The target is a putative thioesterase from Pseudomonadota.

Target sequence: MSRLPPSGRSRFVAFMELQTRWEDNDIYGHMNNVVHYKLFDTAVNQWLIEAGLLDPLNGSMIGLVVETGCRYHAEAAFPDRISAGIAVERLGGSSVTYEIGLYRNEAQKAFADGRFVHVYVDKATRRPVALPELWREKLAEICR

Starting nanobody, numbered straight along its chain: EVQLVESGGGLVQAGGSLRLSCVASGISISDDVLAWYRQPPGNERDWVATIYKKLTRYADSVKGRFTVSRDNAKNTLYLQMNSLEPEDTATYYCWDHNNEIWGQGTLVTVSS

The two are predicted to dock like this:
């Protein structure tokens, strides 16, 4: 049980607009708690692609999830619209810790927030690689 | 020993100015992504400003009033705070993303 209040939108730097799906709801009509992790994953990778950093089909570098955590504050459900706020908490040599807040519709308090940690590796060898300068520059722009 | 030490906090009247310093020891911060955070009494720690090389970024609430800078020769991060408001009252912390360390904090109190 978390005693911290839900994150406000001002905690985050970039925002990604995501959709809910019919299948996100469980039998009780609320978003299944595993869907939140999918939203985190989607938000981070969508930002990386839109920033021109990640090329999933042709790029040589990929992010492996090594840690994720989520705090649940309120319910969400299809057909809510989702705004995912993103910031970088830690920008390491080959790893990045993202913070994400999930906002339904026009809400100013997150219904879920958490952390999402990538280690970036060479796609073929799966060994960690140092983040290229362009990656560091773009990620620094959303560091908090 | 690796540490960040903030200084320059204190009591100031609204409209006043302060300059905070964060001195690093045991590490070089010259190429690091550095940030200032603040924690108002009874609240969570809030982002204030970030500097990386020539890039600076500010929270909306401080943009235009606060300026982050650094002096690599002195291994020091600065925060110039102008036009201070009572809402700026907080303990201010510096953060080094690369080394994942916080300073111990310096208290700023802005009286009305």
């Amino acid at each position: 049980m978390s005693r911290l209040p839900p994150s406000g939108r001002s905690r985050f730097v970039a925002f990604m607009e995501l959709q809910t799906r019919w299948e996100d709801n469980d039998i009780y009509g609320h978003m299944n708690n595993v869907v939140h992790y999918k939203l985190f994953d989607t938000a981070v990778n969508q930002w990386l692609i839109e920033a021109g950093l990640l090329d999933p089909l042709n790029g040589s570098m990929i992010g492996l999830v090594v840690e994720t955590g989520c705090r649940y504050h309120a319910e969400a459900a299809f057909p809510d619209r989702i705004s995912a706020g993103i910031a970088v908490e830690r920008l390491g040599g080959s790893s990045v810790t993202y913070e994400i807040g999930l906002y339904r519709n026009e809400a100013q308090k997150a219904f879920a927030d958490g952390r999402f940690v990538h280690v970036y590796v060479d796609k073929a060898t799966r060994r960690p690689v140092a983040l290229p300068e362009l990656w560091r520059e773009k990620l620094a722009e959303i560091c908090r | 020993e690796v540490q960040l030490v903030e200084s320059g906090g204190g009591l100031v009247q609204a409209g006043g100015s302060l300059r905070l310093s964060c001195v690093a020891s045991g590490i070089s911060i010259s190429d690091d992504v550095l940030a200032w955070y603040r924690q108002p009494p009874g609240n969570e720690r809030d982002w204030v400003a970030t500097i990386y090389k020539k890039l600076t970024r500010y929270a909306d609430s401080v943009k235009g009033r606060f300026t982050v800078s650094r002096d690599n020769a002195k291994n020091t991060l600065y925060l110039q705070m102008n036009s201070l408001e009572p809402e700026d009252t907080a303990t201010y912390y510096c953060w080094d993303h690369n080394n994942e360390i916080w300073g111990q904090g310096t208290l700023v109190t802005v009286s009305s």

All structures and binding effects described here are computed, not measured.

Round 1. What does T56I + W95N, in the binder's CDR2 and CDR3, do?

Result: The pair is predicted to strengthen binding and enters the parent sequence. Neither position holds a steady contact before or after, though Trp95 grazed target Glu89. Elsewhere, binder Val33 gains contact with target Leu91, and binder His97 trades its contacts with Glu89 for a hydrogen bond to Arg90. The effect may be indirect, and neither edit can be credited alone.

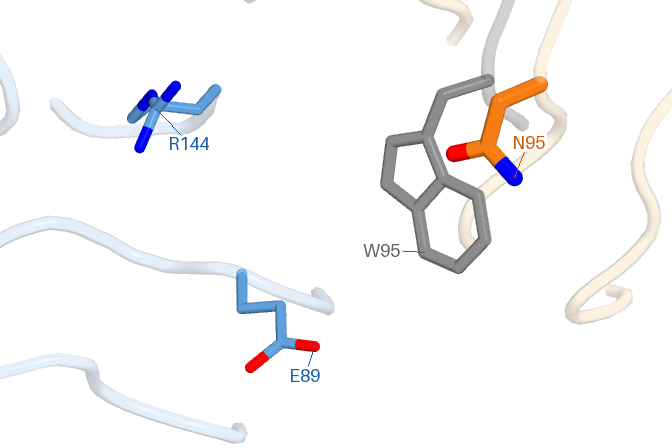
W95N near Glu89 and Arg144, with the old side chain gray, the new one orange and target residues blue. The close-ups each come from a single predicted structure, whose polar contacts are dashed; the text goes by what most predictions agree on, which may be fewer bonds.

Round 2. How does L55Y + R57K fare in CDR2?

Result: Computed binding goes down sharply. Binder Leu55 lay against target Ala140 and Glu141, while binder Arg57 touched Val13 and Glu141 and hydrogen-bonded to the backbone of Glu141 and Cys143. The variant cannot be placed reliably. Tyrosine adds bulk, and lysine keeps the charge but lacks arginine's broad hydrogen-bonding head, so either could be responsible.

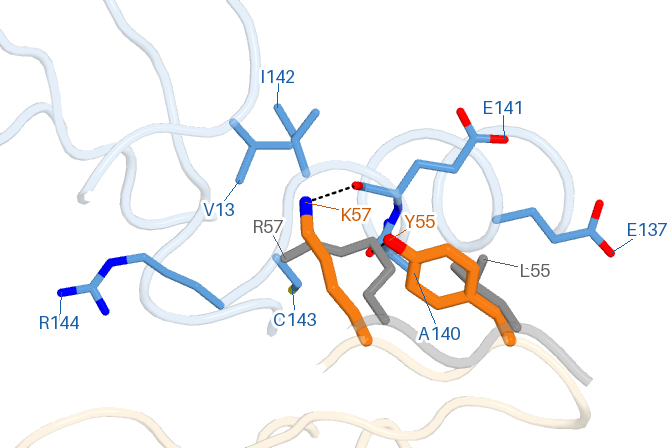
L55Y + R57K near target Val13, Ala140, Glu141 and Cys143.

Round 3. What about L55F alone?

Result: It is predicted to weaken binding greatly. No dependable binding geometry emerges. The spot binder Leu55 occupies against target Ala140 and Glu141 probably has too little room for an aromatic ring, which would also fit the tyrosine outcome.

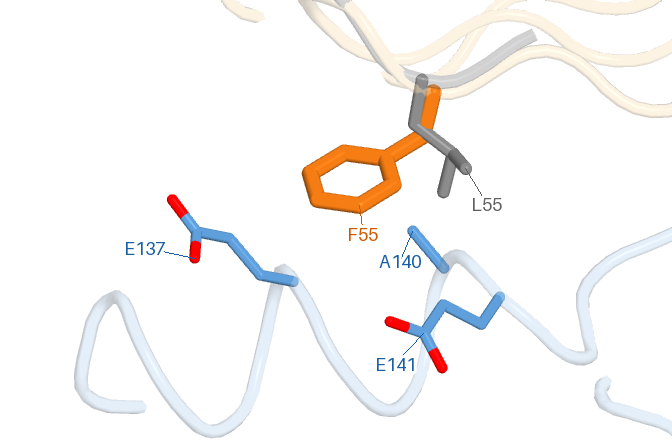
L55F beside target Glu137, Ala140 and Glu141.

Round 4. What follows from N98I in CDR3?

Result: Computed binding goes down. Binder Asn98 hydrogen-bonded to target Arg136, whereas isoleucine rests against Gly92. That nonpolar contact seems a poor exchange for a polar partner to the arginine.

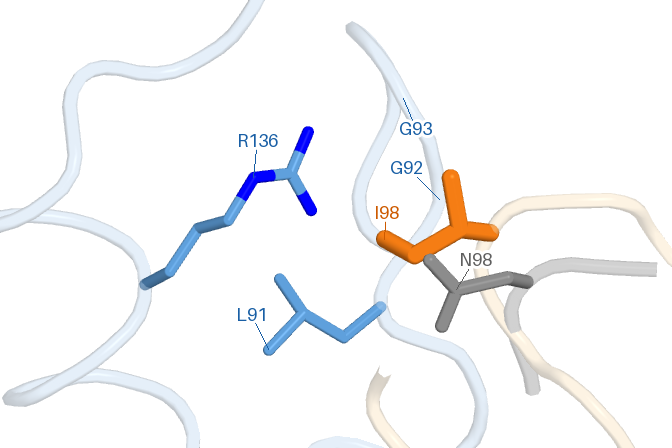
N98I near target Leu91, Gly92 and Arg136.

Round 5. How does H97N, also in CDR3, compare?

Result: The edit is predicted to weaken binding. Binder His97 lay against target Arg90 and Cys143 and hydrogen-bonded to the backbone of Leu91 and Arg144. Asparagine bonds to the backbone of Glu89 and Leu91, and binder Asn98 gains bonds to Arg90 and Leu91, but position 97 loses Cys143 and Arg144. Histidine's ring may matter because it bridges the target's strand and chain end.

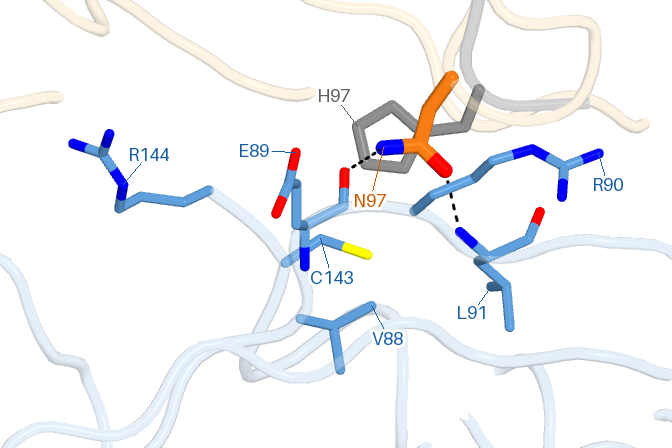
H97N among target Glu89, Arg90, Leu91, Cys143 and Arg144.

Round 6. What happens with R57I in CDR2?

Result: Computed binding drops steeply. The model leaves the variant's placement uncertain. Isoleucine's side chain cannot supply binder Arg57's hydrogen bonds to the backbone of target Glu141 and Cys143, suggesting that a long hydrogen-bond donor is needed here.

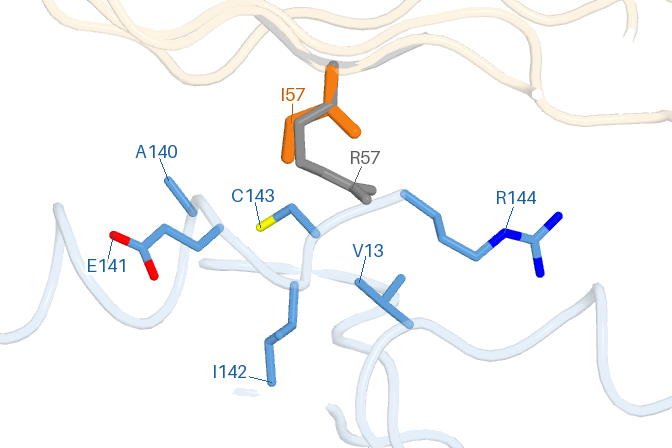
R57I laid onto the parent's pose, near target Val13, Glu141 and Cys143.

Round 7. What is the effect of L55V?

Result: Computed binding goes up, and the edit joins the parent sequence. Valine keeps leucine's contacts with target Ala140 and Glu141. Binder Tyr52 now also rests on target Glu133, while binder Val33 loses Cys143. A smaller side chain may let CDR2 settle against the helix, consistent with the losses seen with aromatic rings.

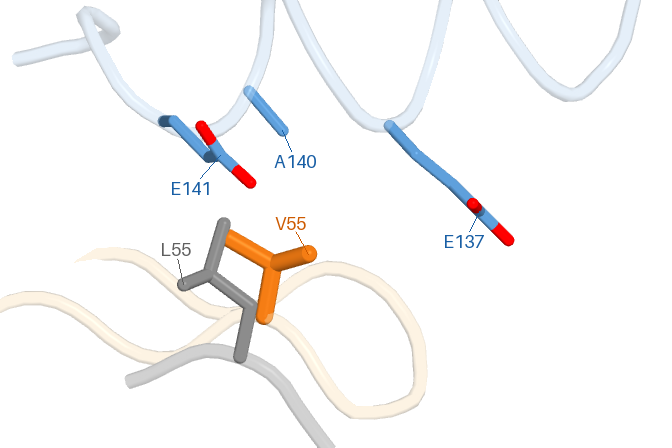
L55V beside target Glu137, Ala140 and Glu141.

Round 8. How does Y52N in CDR2 turn out?

Result: It is predicted to weaken binding severely. Binder Tyr52 lay along target Glu133, Arg136, Glu137 and Ala140, hydrogen-bonding to Glu133 and Arg136. The variant has no well-defined placement. Asparagine is polar, but probably too short to cover this helix face.

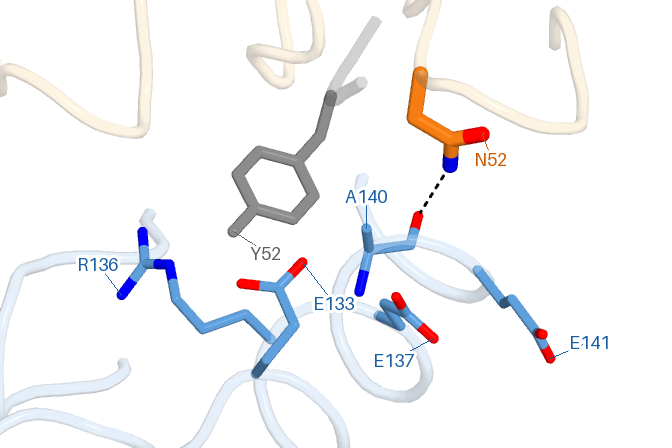
Y52N near target Glu133, Arg136, Glu137 and Ala140.

Round 9. What does N95W + N98D do in CDR3?

Result: Together they are predicted to strengthen binding, and both enter the parent sequence. Binder Asn98, by now only brushing target Arg136 and its surroundings, becomes an aspartate that forms a salt bridge with that arginine. The restored Trp95, like Asn95, makes no lasting contact. The charge pair is the likelier cause, though the edits are not tested separately.

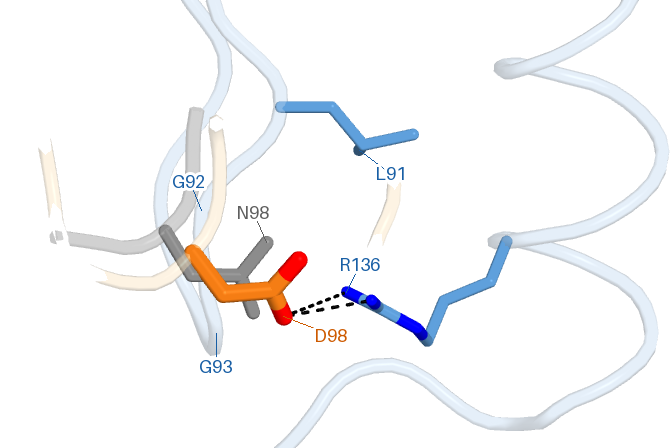
N98D near target Leu91, Gly92 and Arg136.

Round 10. What comes of V33D + D98G, in CDR1 and CDR3?

Result: Computed binding falls a long way. No trustworthy complex is predicted. A charge replaces binder Val33, which touched the hydrophobic target Leu91, and glycine removes binder Asp98's salt bridge to Arg136. Either could account for the loss.

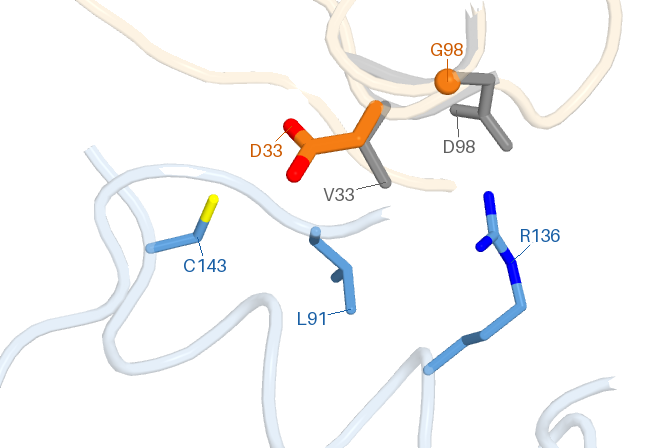
V33D + D98G laid onto the parent's pose, near target Leu91, Arg136 and Cys143.

Round 11. How does A35W in CDR1 fare?

Result: The edit is predicted to weaken binding heavily. Binder Ala35 only skimmed target Arg144, and the variant finds no clear position. Tryptophan may crowd the target's chain end or disturb the nanobody's own packing.

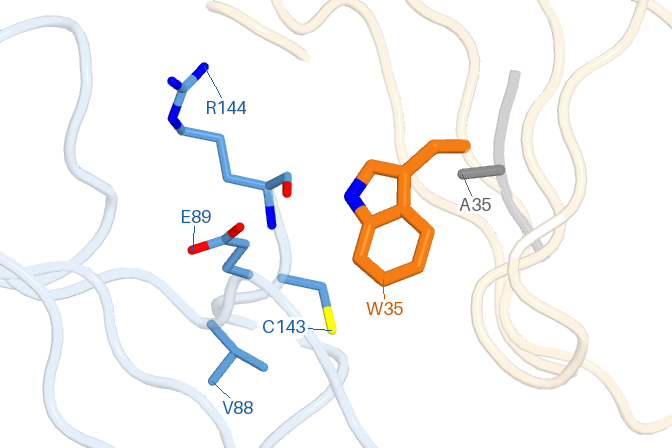
A35W near target Glu89, Cys143 and Arg144.

Round 12. What about E100G in CDR3?

Result: Computed binding goes up, so the parent sequence takes the edit. Binder Glu100 lay against target Arg90 and formed a salt bridge with it, while glycine hardly reaches it. However, binder Trp95 gains a hydrogen bond to the Glu89 backbone, His97 gains contact with Leu91, and Asp98's backbone bonds to Arg90. Glycine may let the loop fit the strand more closely, outweighing the lost charge pair.

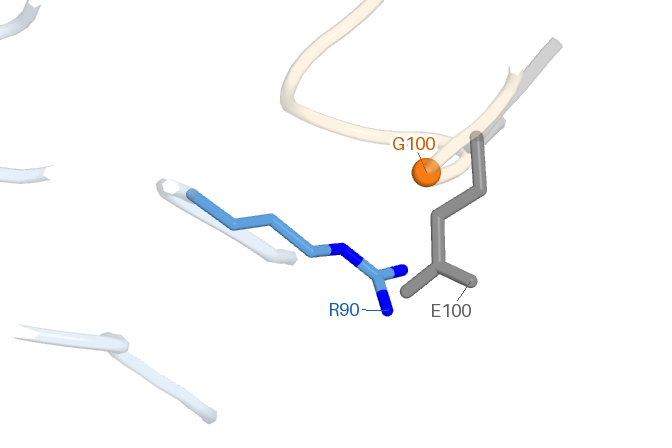
E100G beside target Arg90.

Round 13. What happens with Y52I?

Result: Computed binding goes down sharply. The variant cannot be positioned with confidence. Isoleucine is hydrophobic but lacks binder Tyr52's flat ring and the hydroxyl suited to target Glu133 and Arg136. Taken with asparagine, this suggests that neither polarity nor hydrophobicity alone suffices.

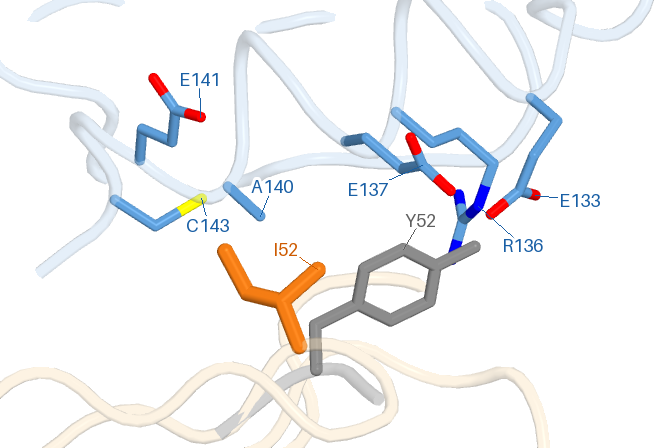
Y52I laid onto the parent's pose, near target Glu133, Arg136, Glu137 and Ala140.

Round 14. How does Y52D + G100Y compare?

Result: The pair is predicted to weaken binding greatly. The complex is again unresolved. Aspartate removes binder Tyr52's ring and brings negative charge near target Glu133 and Glu137, while tyrosine adds bulk near Arg90. The other edits at position 52 suggest that losing Tyr52 is enough, so the effect of Tyr100 is unknown.

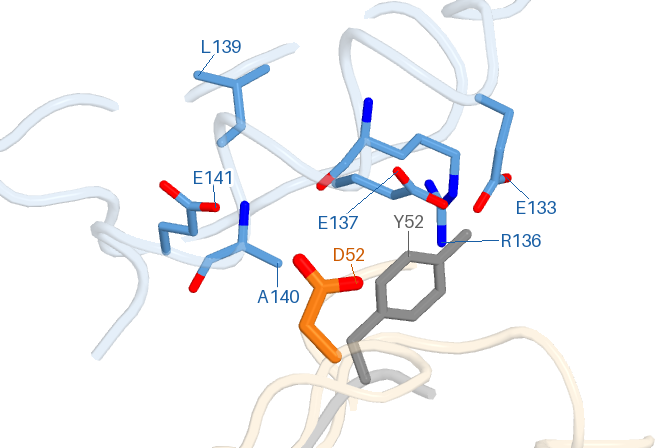
Y52D laid onto the parent's pose, near target Glu133, Arg136 and Glu137.

Round 15. What does S28N in CDR1 do?

Result: Computed binding stays about level, and the parent sequence keeps Ser28. Neither serine nor asparagine engages the target steadily, which probably explains the tolerance.

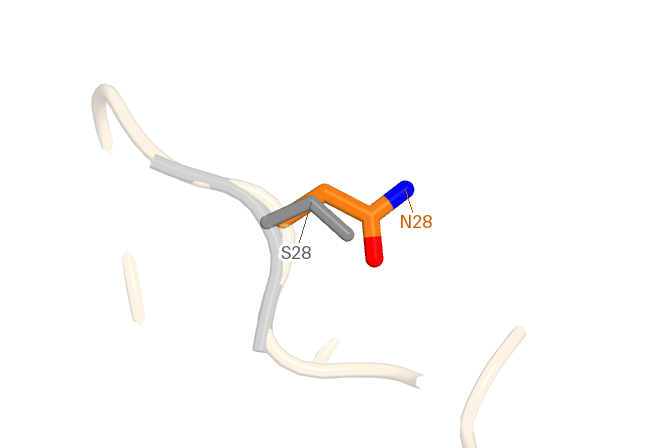
S28N, with no target residue close enough to draw.

Round 16. What is the effect of H97V?

Result: Computed binding drops steeply. Binder His97's side chain hydrogen-bonded to the backbone of target Glu89, Leu91 and Arg144, and the residue nestled against Arg90, Leu91 and Cys143. Valine's side chain cannot form those bonds, a likely reason the variant has no reliable placement.

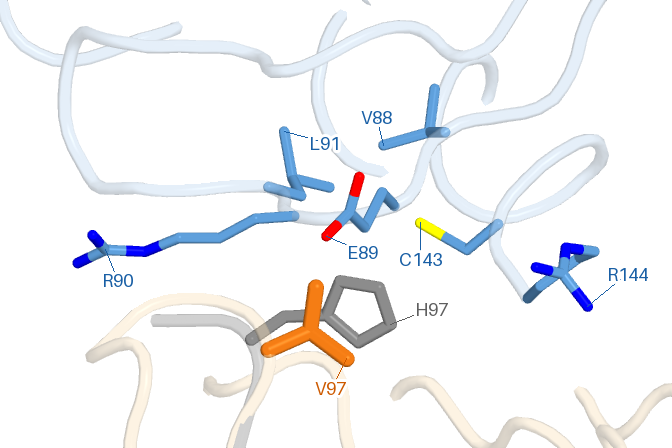
H97V laid onto the parent's pose, near target Glu89, Leu91, Cys143 and Arg144.

Round 17. And H97I?

Result: It is predicted to weaken binding severely. The larger isoleucine also leaves the binder's position uncertain. Since asparagine kept some bonds to the target backbone and cost less in an earlier parent, hydrogen bonding appears to matter more here than hydrophobic bulk.

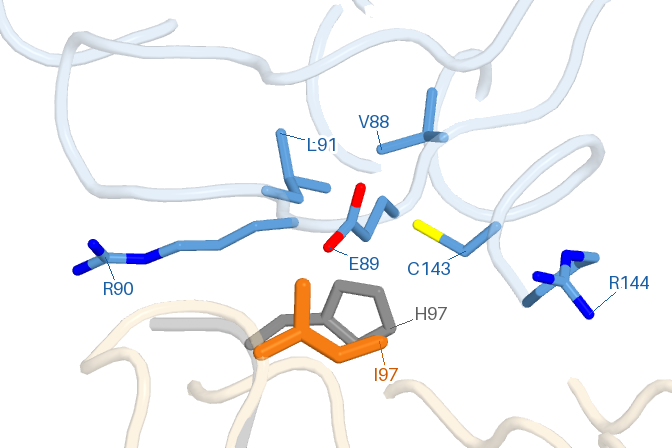
H97I laid onto the parent's pose, near target Glu89, Leu91, Cys143 and Arg144.

The best design comes from round 12 and carries L55V + T56I + N98D + E100G, with Trp95 restored. It is predicted to bind far more strongly than the start, through a confidently modelled interface.

Final sequence: EVQLVESGGGLVQAGGSLRLSCVASGISISDDVLAWYRQPPGNERDWVATIYKKVIRYADSVKGRFTVSRDNAKNTLYLQMNSLEPEDTATYYCWDHDNGIWGQGTLVTVSS

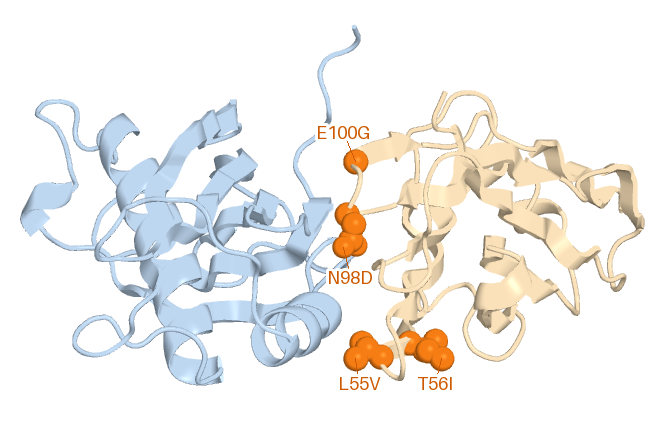
The whole final complex, target pale blue and binder pale orange, with side chains that differ from the start as orange spheres.

The predictions favor a binder that holds the target's last helix, its chain end and the strand at Glu89 to Leu91 together. On the helix, they favor binder Tyr52 for its ring and hydroxyl, a compact valine at 55, and Arg57 reaching the backbone of target Glu141 and Cys143. Binder Lys53 pairs with target Glu133, and binder Tyr37, Trp47 and Thr50 meet Arg144, though none of these is varied.

At the strand, they favor binder His97 bridging to the chain end and glycine over glutamate at 100. Aspartate at 98, facing target Arg136, and valine at 33, against Leu91, also look suitable, on evidence from paired edits. They disfavor aromatic rings at binder position 55, tryptophan at 35, smaller replacements for Tyr52, and aliphatic side chains at 57, 97 or 98.